A phenylalanine on an exposed strand sat at the heart of this site on a plasmid stabilization protein from Alphaproteobacteria. The strand offered backbone groups for pairing, and the helices beside it presented a mix of hydrophobic and charged side chains.

Target sequence: MKIVFLEATTRDILWFRYYYRSVFPEGSAKAAAHLKGIQRTLAANPYAGHKSEACENVRELSITRTPFTLIYRVAPTRIEVLRLWDTRQGNGF

Starting minibinder, 90 residues: GKHVVKEAVEFFDFVIDLDGDVKVRYERKGDYLHVSLEKGNVVFLFAVNLKEVDREELESQLEYVEKNAKPLAKKIILEFLEYLERVANQ

A model of the two together, with the target as the first chain:
């Protein structure tokens, strides 16, 4: 099952990259590992995230030891990532 | 916005920084260039409204990517330039 980062995530991904290059560079090697870890976690259990209170059929998976949360849904043939959200920006997804 | 080509270059740099080969597909749909970047089981989708891109920004970013050996970004920027030339020749 493919994991698809939808177009809406582009700015989230750029912030994620900027964060680990400029704000917390000590964590940059772990950031690459965290992205690879998301594939394994969701491949083993697409429903690993908890249900979102804000949106029906949307799930939230916190990325361990980061301020980021993956906001996604499970479609019939793929996992669709809606946001890669820095929780310190508030809960406004 | 005003920096759409710069954001595209930065996004392509992120994808290139990941391990291994990246498979690229792109398709123009009207004024949008849609790009699909696949690495293993992960797919990244990106889209640019070509009407938001200007020639001066493209030429500046092309110079940057050639200087920094960014072949994926160069390929996509050349598609942007080809679009602008075709519209100008109508």
């Amino acid at each position: 099952m493919k994991i698809v980062f939808l177009e809406a995530t582009t700015r989230d991904i750029l912030w994620f990259r900027y964060y680990y290059r400029s704000v917390f560079p000590e964590g940059s090697a772990k950031a690459a590992a965290h992205l690879k870890g998301i594939q394994r976690t969701l491949a083993a259990n697409p429903y690993a995230g908890h249900k979102s209170e804000a949106c029906e059929n949307v799930r939230e998976l916190s990325i361990t030891r980061t301020p980021f949360t993956l906001i996604y849904r499970v479609a019939p043939t793929r996992i669709e990532v809606l946001r890669l959200w820095d929780t310190r920006q508030g809960n406004g997804f | 916005g005003k920096h759409v080509v710069k954001e595209a270059v930065e996004f392509f740099d992120f994808v290139i920084d990941l391990d291994g080969d990246v498979k690229v597909r792109y398709e123009r749909k009207g004024d949008y260039l849609h790009v699909s970047l696949e690495k293993g089981n992960v797919v990244f989708l990106f889209a640019v409204n070509l009407k938001e891109v200007d020639r001066e920004e493209l030429e500046s970013q092309l110079e940057y990517v050639e200087k920094n050996a960014k072949p994926l970004a160069k390929k996509i920027i050349l598609e942007f330039l080809e679009y602008l030339e075709r519209v100008a020749n109508q």

All structures and binding outcomes described here were computed, and none was measured.

In the starting model, the binder's third strand paired with the target's, through backbone hydrogen bonds from binder N41, V43 and L45 to target I3 and F5, the central phenylalanine. Binder V42 and F44 rested against that same F5. The binder's first helix laid F11 and F14 against target I13 and its neighbours. Both chains had a glutamate at position 7: the binder's formed a salt bridge with target R11, and the target's made a hydrogen bond with binder H34. Each round introduced one or more mutations into the current lead, the best binder up to that point.

## Round 1: position 45

L to Y at position 45 was predicted to be very harmful. On the third strand, the leucine had lain against target V4 and L6. Tyrosine kept those contacts and the backbone bond to target F5, and also reached target E7. The contacts did not explain the penalty, though the bulky ring may have fitted poorly.

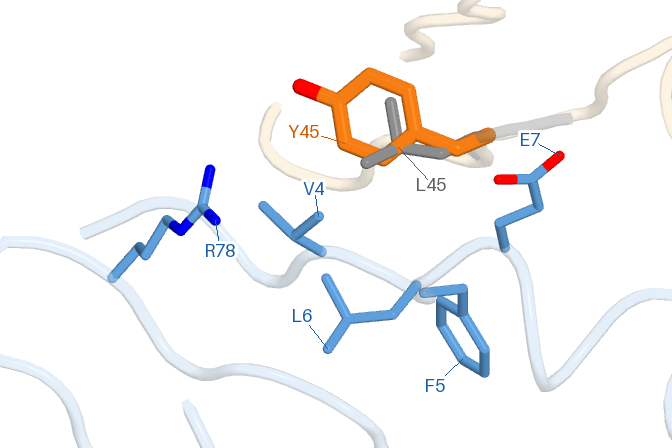
L to Y at position 45, with the old side chain in gray, the new one in orange, and target V4, F5, L6, E7 and R78 in blue. Here and below, any dashes link polar atoms that lie close in one sampled model; the discussion ignores those that don't recur across predictions.

## Round 2: position 46

F to N at position 46 was predicted to do severe harm. The phenylalanine had packed against target T10, whereas asparagine only grazed target E7 and T10. The binder shifted, and its H34 lost the hydrogen bond to target E7. A small polar amide was probably a poor substitute for a hydrophobic group at this point on the strand.

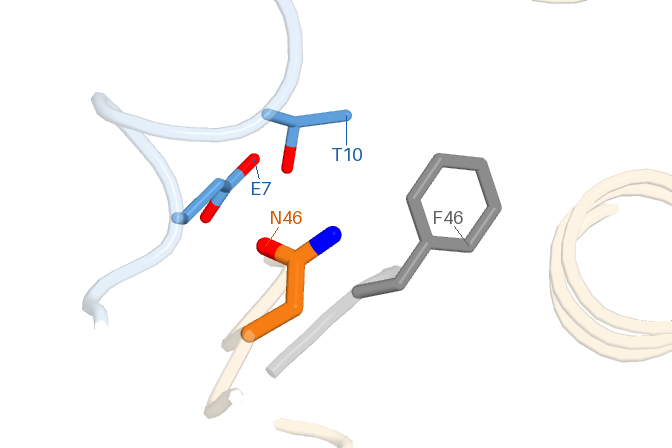
F to N at position 46, beside target E7 and T10.

## Round 3: position 13

D to V at position 13 was predicted to be helpful, and this variant became the current lead. On the first helix, aspartate had hardly reached target R17, but valine settled against it. Elsewhere, binder N41 gained a hydrogen bond to target Q39. Arginine has a nonpolar stem beneath its charged tip, which may have suited valine.

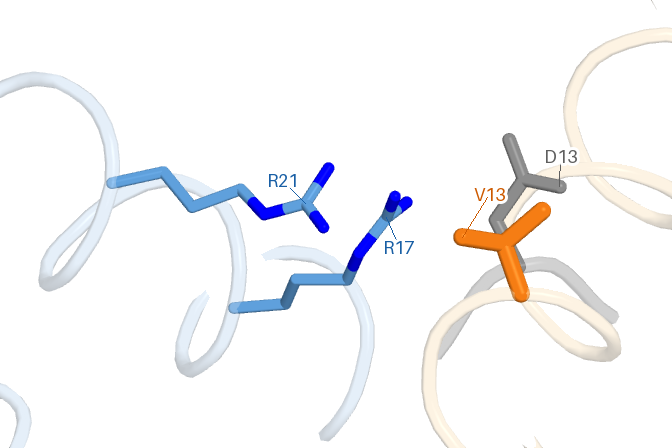
D to V at position 13, with target R17 and R21.

## Round 4: positions 14, 42 and 47

Together, F to Y at position 14, V to A at position 42 and A to R at position 47 were predicted to be harmless, but offered no gain and were not kept. Tyrosine retained target I13 and R17 while losing F16. Alanine only brushed target F5 and Q39, where valine had packed, and binder N41 lost its bond to Q39. Arginine added a salt bridge with target E7. Gains and losses may have cancelled out.

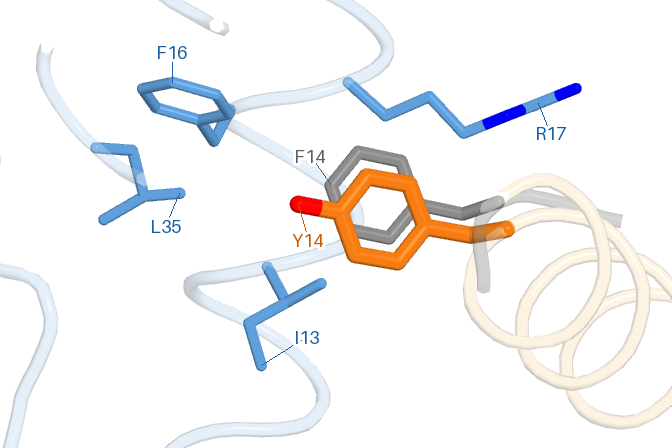
F to Y at position 14, among target I13, F16, R17 and L35.

## Round 5: position 47

A to N at position 47 was predicted to help and was carried forward. Alanine had made only glancing contact with target E7 in the current lead. Asparagine packed against that glutamate, as binder L45 now did too, although binder N41 lost its hydrogen bond to target Q39. A closer fit at this end of the strand was a plausible reason for the gain.

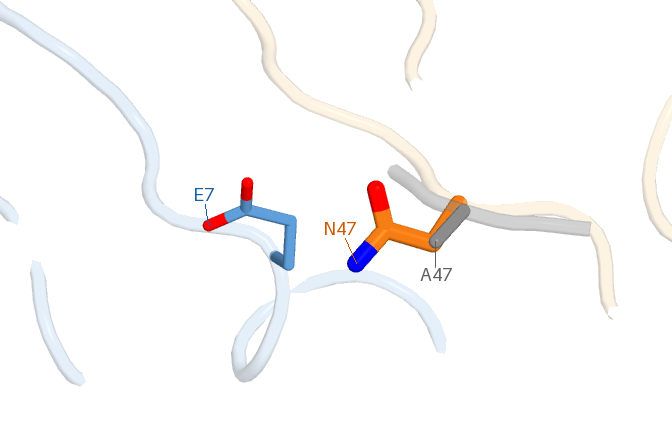
A to N at position 47, next to target E7.

## Round 6: position 10

The prediction for E to Y at position 10 was strongly harmful. The glutamate on the first helix had leaned on target R17, while tyrosine met target L14 instead. The binder moved, separating its F11 from target T10 and its F14 from target F16. Removing an acidic side chain beside the arginine may have unsettled the helix's placement.

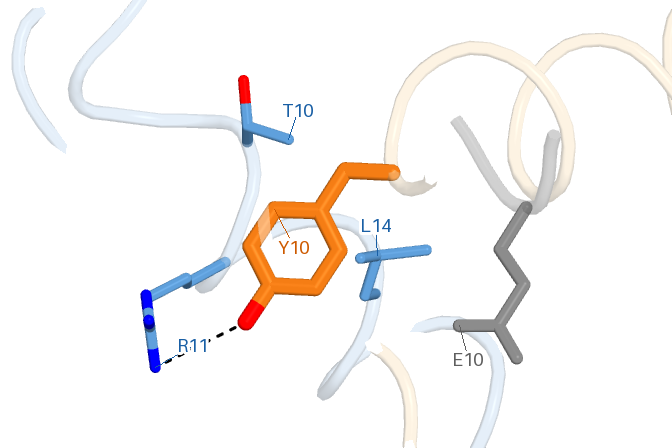
E to Y at position 10, with the old binder laid onto the new pose near target T10, R11 and L14.

## Round 7: positions 44, 46 and 47

The combination of F to Y at position 44, F to L at position 46 and N to A at position 47 was predicted to be helpful, and all three entered the current lead. Tyrosine stayed on target F5 and exchanged contact with target I13 for a hydrogen bond to Q39. Leucine only skimmed target T10, where phenylalanine had packed, and the restored alanine held contact with target E7. Binder H34 gained a hydrogen bond to that glutamate, and binder V43 reached target K2.

No single mutation could be credited. Still, leucine touched the target as lightly as asparagine had in round 2, suggesting that the earlier harm owed more to polarity than to lost packing on T10.

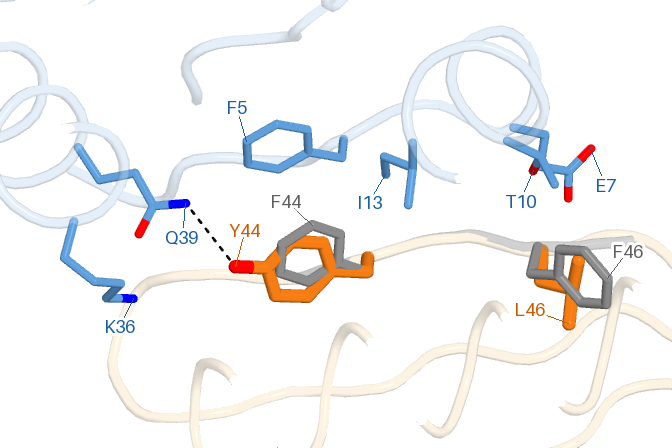
F to Y at position 44 and F to L at position 46, with target F5, E7, T10, I13, K36 and Q39.

## Round 8: position 14

F to R at position 14 was predicted to be harmful. The ring had covered target I13, F16 and R17. Arginine kept only R17 of these and came close to the like charge of target R21, while binder E10 lost its contact with R17. Reduced hydrophobic packing and charge repulsion probably both contributed.

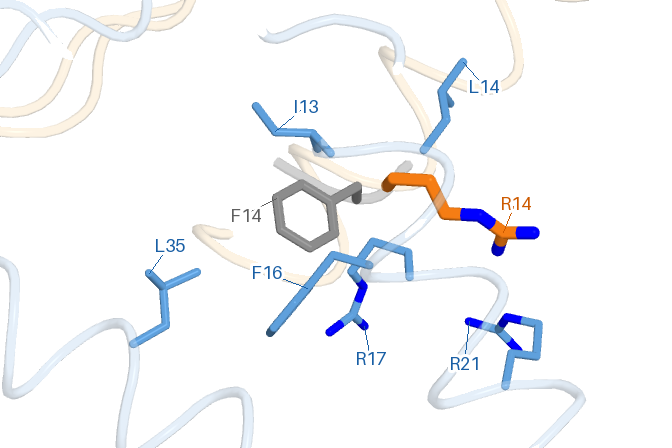
F to R at position 14, facing target I13, F16, R17 and R21.

## Round 9: position 19

D to Y at position 19 was predicted to be neutral, so the current lead stood. The aspartate on the first helix had formed a salt bridge with target K36. Tyrosine lay against that lysine and hydrogen-bonded to target Q39, and the backbone of binder L18 gained a bond to K36. One set of interactions appeared to make up for the other.

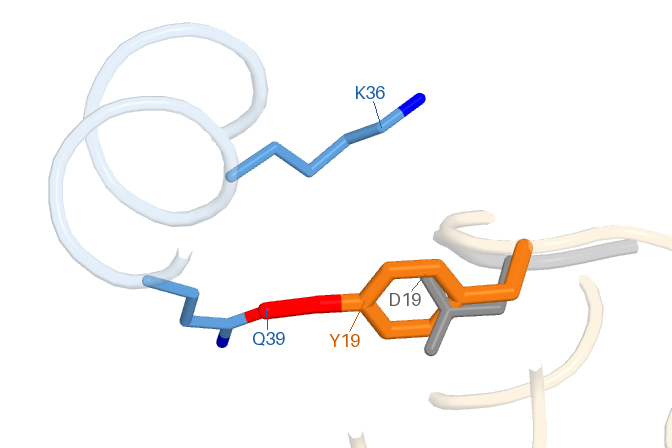
D to Y at position 19, beside target K36 and Q39.

## Round 10: position 42

V to I at position 42 came out as harmless in the prediction and was not adopted. Isoleucine preserved valine's contacts with target F5 and Q39 and added target I3, while binder V43 lost touch with target K2. There seemed to be room for an extra carbon, but little reward for it.

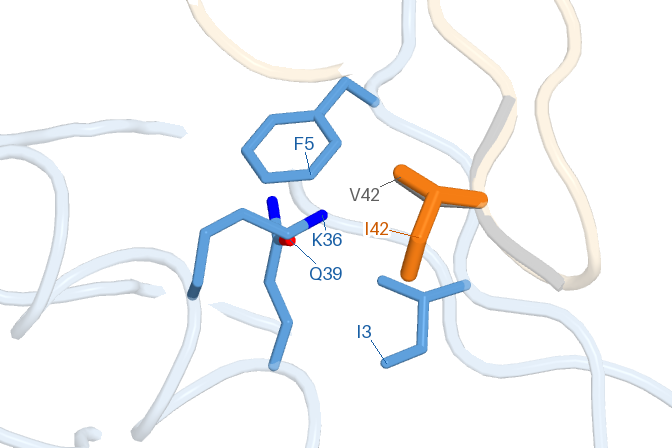
V to I at position 42, with target I3, F5, K36 and Q39.

## Round 11: position 44

Y to V at position 44 was predicted to do harm. Valine still touched target F5 but could not make tyrosine's hydrogen bond to target Q39. Binder N41 also lost a bond to the backbone of target M1, and binder V43 its contact with target K2. The short side chain probably filled this space less well than a ring.

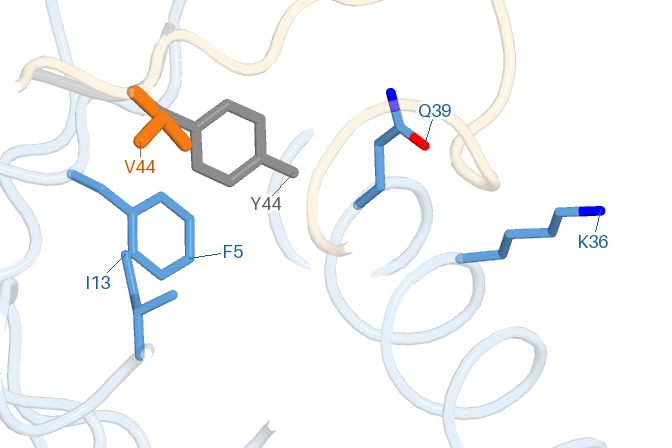
Y to V at position 44, near target F5, I13, K36 and Q39.

## Round 12: positions 7, 14 and 46

E to L at position 7, F to M at position 14 and L to K at position 46 were jointly predicted to be very harmful. Leucine at position 7 made no lasting contact, giving up the salt bridge to target R11 and the packing on L14. Methionine kept target I13 and R17 and traded F16 for T10 and L14. Lysine formed a salt bridge with target E7, which its predecessor had scarcely touched.

Binder D17 gained a salt bridge to target R17, but binder F11 and L18 came away from target I13 and A32, respectively. The new charge pairs did not rescue the design, and the blame could not be assigned to one mutation.

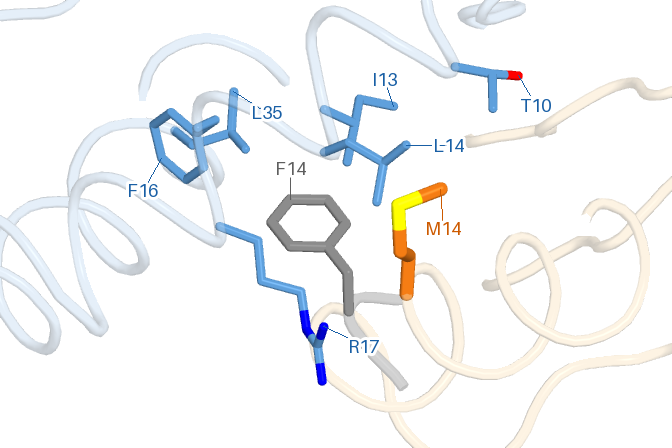
F to M at position 14, among target T10, I13, L14, F16, R17 and L35.

## Round 13: position 44

Y to W at position 44 was predicted to be harmless, leaving the current lead in place. Tryptophan lost the hydrogen bond to target Q39 but packed on both target F5 and I13. That bond therefore looked dispensable when a larger ring supplied more hydrophobic contact.

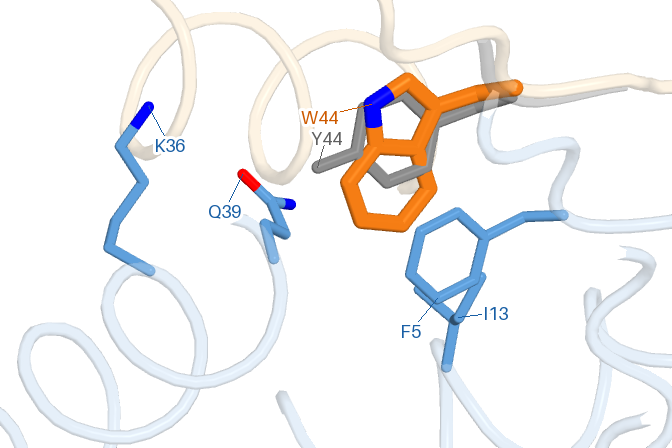
Y to W at position 44, with target F5, I13, K36 and Q39.

## Round 14: position 45

L to E at position 45 made no appreciable predicted difference and was not retained. Glutamate kept leucine's contacts with target V4, L6 and E7 and the backbone bond to F5, although some packing was lost elsewhere, including binder A47 on target E7. Alongside round 1, this suggested that the position accepted a flexible charged chain more readily than a bulky ring.

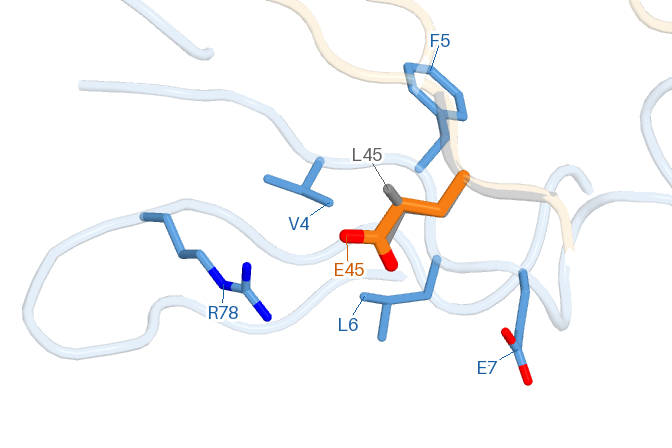
L to E at position 45, alongside target V4, F5, L6, E7 and R78.

## Round 15: position 44

For Y to I at position 44, the predicted effect was harmful. Like valine, isoleucine kept target F5 and lost the bond to Q39, and binder N41 again let go of target M1. Two branched aliphatic residues had now fared worse where tryptophan had held level, pointing to a preference for an aromatic side chain.

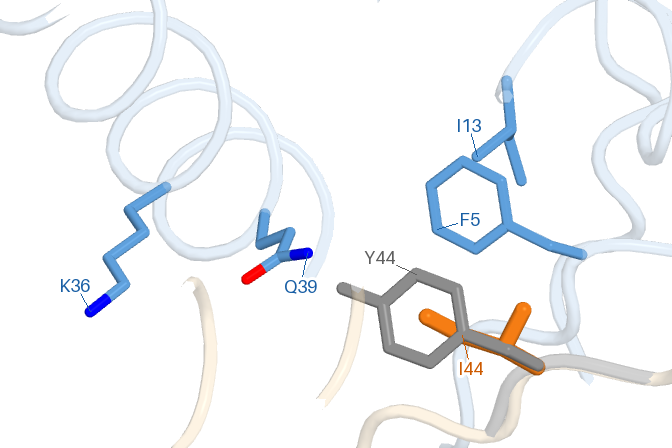
Y to I at position 44, beside target F5, I13, K36 and Q39.

## Round 16: position 10

E to I at position 10 was predicted to be highly harmful. As in round 6, the new side chain contacted target L14 in place of R17. Binder L18 and V43 also lost their contacts with target L35 and K2, respectively. Similar results from two different shapes suggested that glutamate's charge mattered near this basic patch, even though no salt bridge was modelled for it.

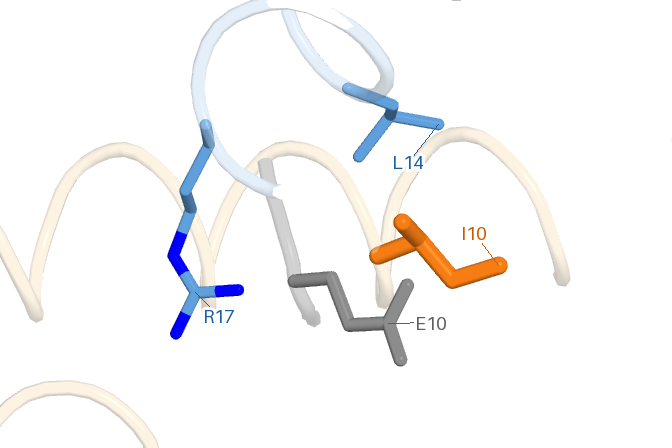
E to I at position 10, with target L14 and R17.

## Round 17: positions 11, 19 and 42

F to L at position 11, D to Y at position 19 and V to I at position 42 were predicted to be harmless as a set, without displacing the current lead. Leucine held target I13 but lost T10. Tyrosine again replaced the salt bridge to target K36 with packing and a bond to Q39, and isoleucine kept target Q39 while swapping F5 for I3. Binder E10 lost contact with target R17, so that contact alone was unlikely to explain rounds 6 and 16.

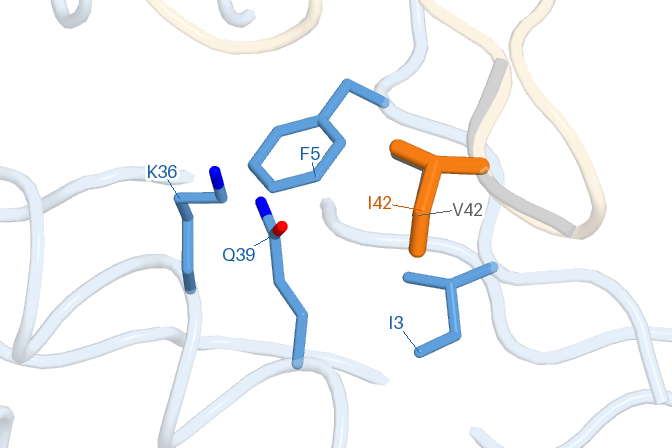
V to I at position 42, near target I3, F5, K36 and Q39.

## The final lead and the target's preferences

The best design overall came from round 7: GKHVVKEAVEFFVFVIDLDGDVKVRYERKGDYLHVSLEKGNVVYLLAVNLKEVDREELESQLEYVEKNAKPLAKKIILEFLEYLERVANQ

It carried D to V at position 13, F to Y at position 44 and F to L at position 46, with position 47 back at alanine. It was predicted to be far better than the start, and its interface was modelled with confidence.

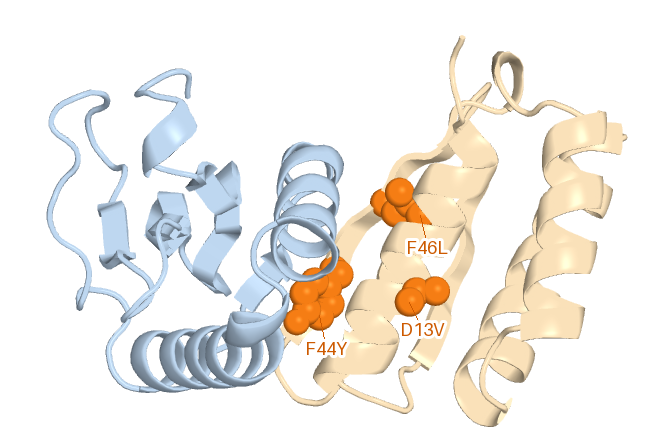
The whole final complex, with the target in pale blue, the binder in pale orange and side chains that differ from the start as orange spheres.

The predictions favored a binder that paired N41, V43 and L45 with the backbone of target I3 and F5, and placed an aromatic residue at position 44 against F5. Tyrosine, which also reached target Q39, and tryptophan did comparably there. Binder position 42 accepted valine or isoleucine, and position 45 leucine or glutamate. Position 46 appeared best kept hydrophobic, with alanine or asparagine at position 47 resting on target E7.

On the binder's helix, the predictions favored glutamate at position 10, valine over aspartate at position 13, and an aromatic ring at position 14 over target I13 and R17. Position 19 could meet target K36 with either aspartate or tyrosine. The best model also kept salt bridges from binder E7 and E38 to target R11 and K2, respectively, though neither was tested alone.

The choices to avoid, by these predictions, were above all tyrosine or isoleucine at binder position 10, tyrosine at 45 and asparagine at 46, followed by arginine at 14 and valine or isoleucine at 44.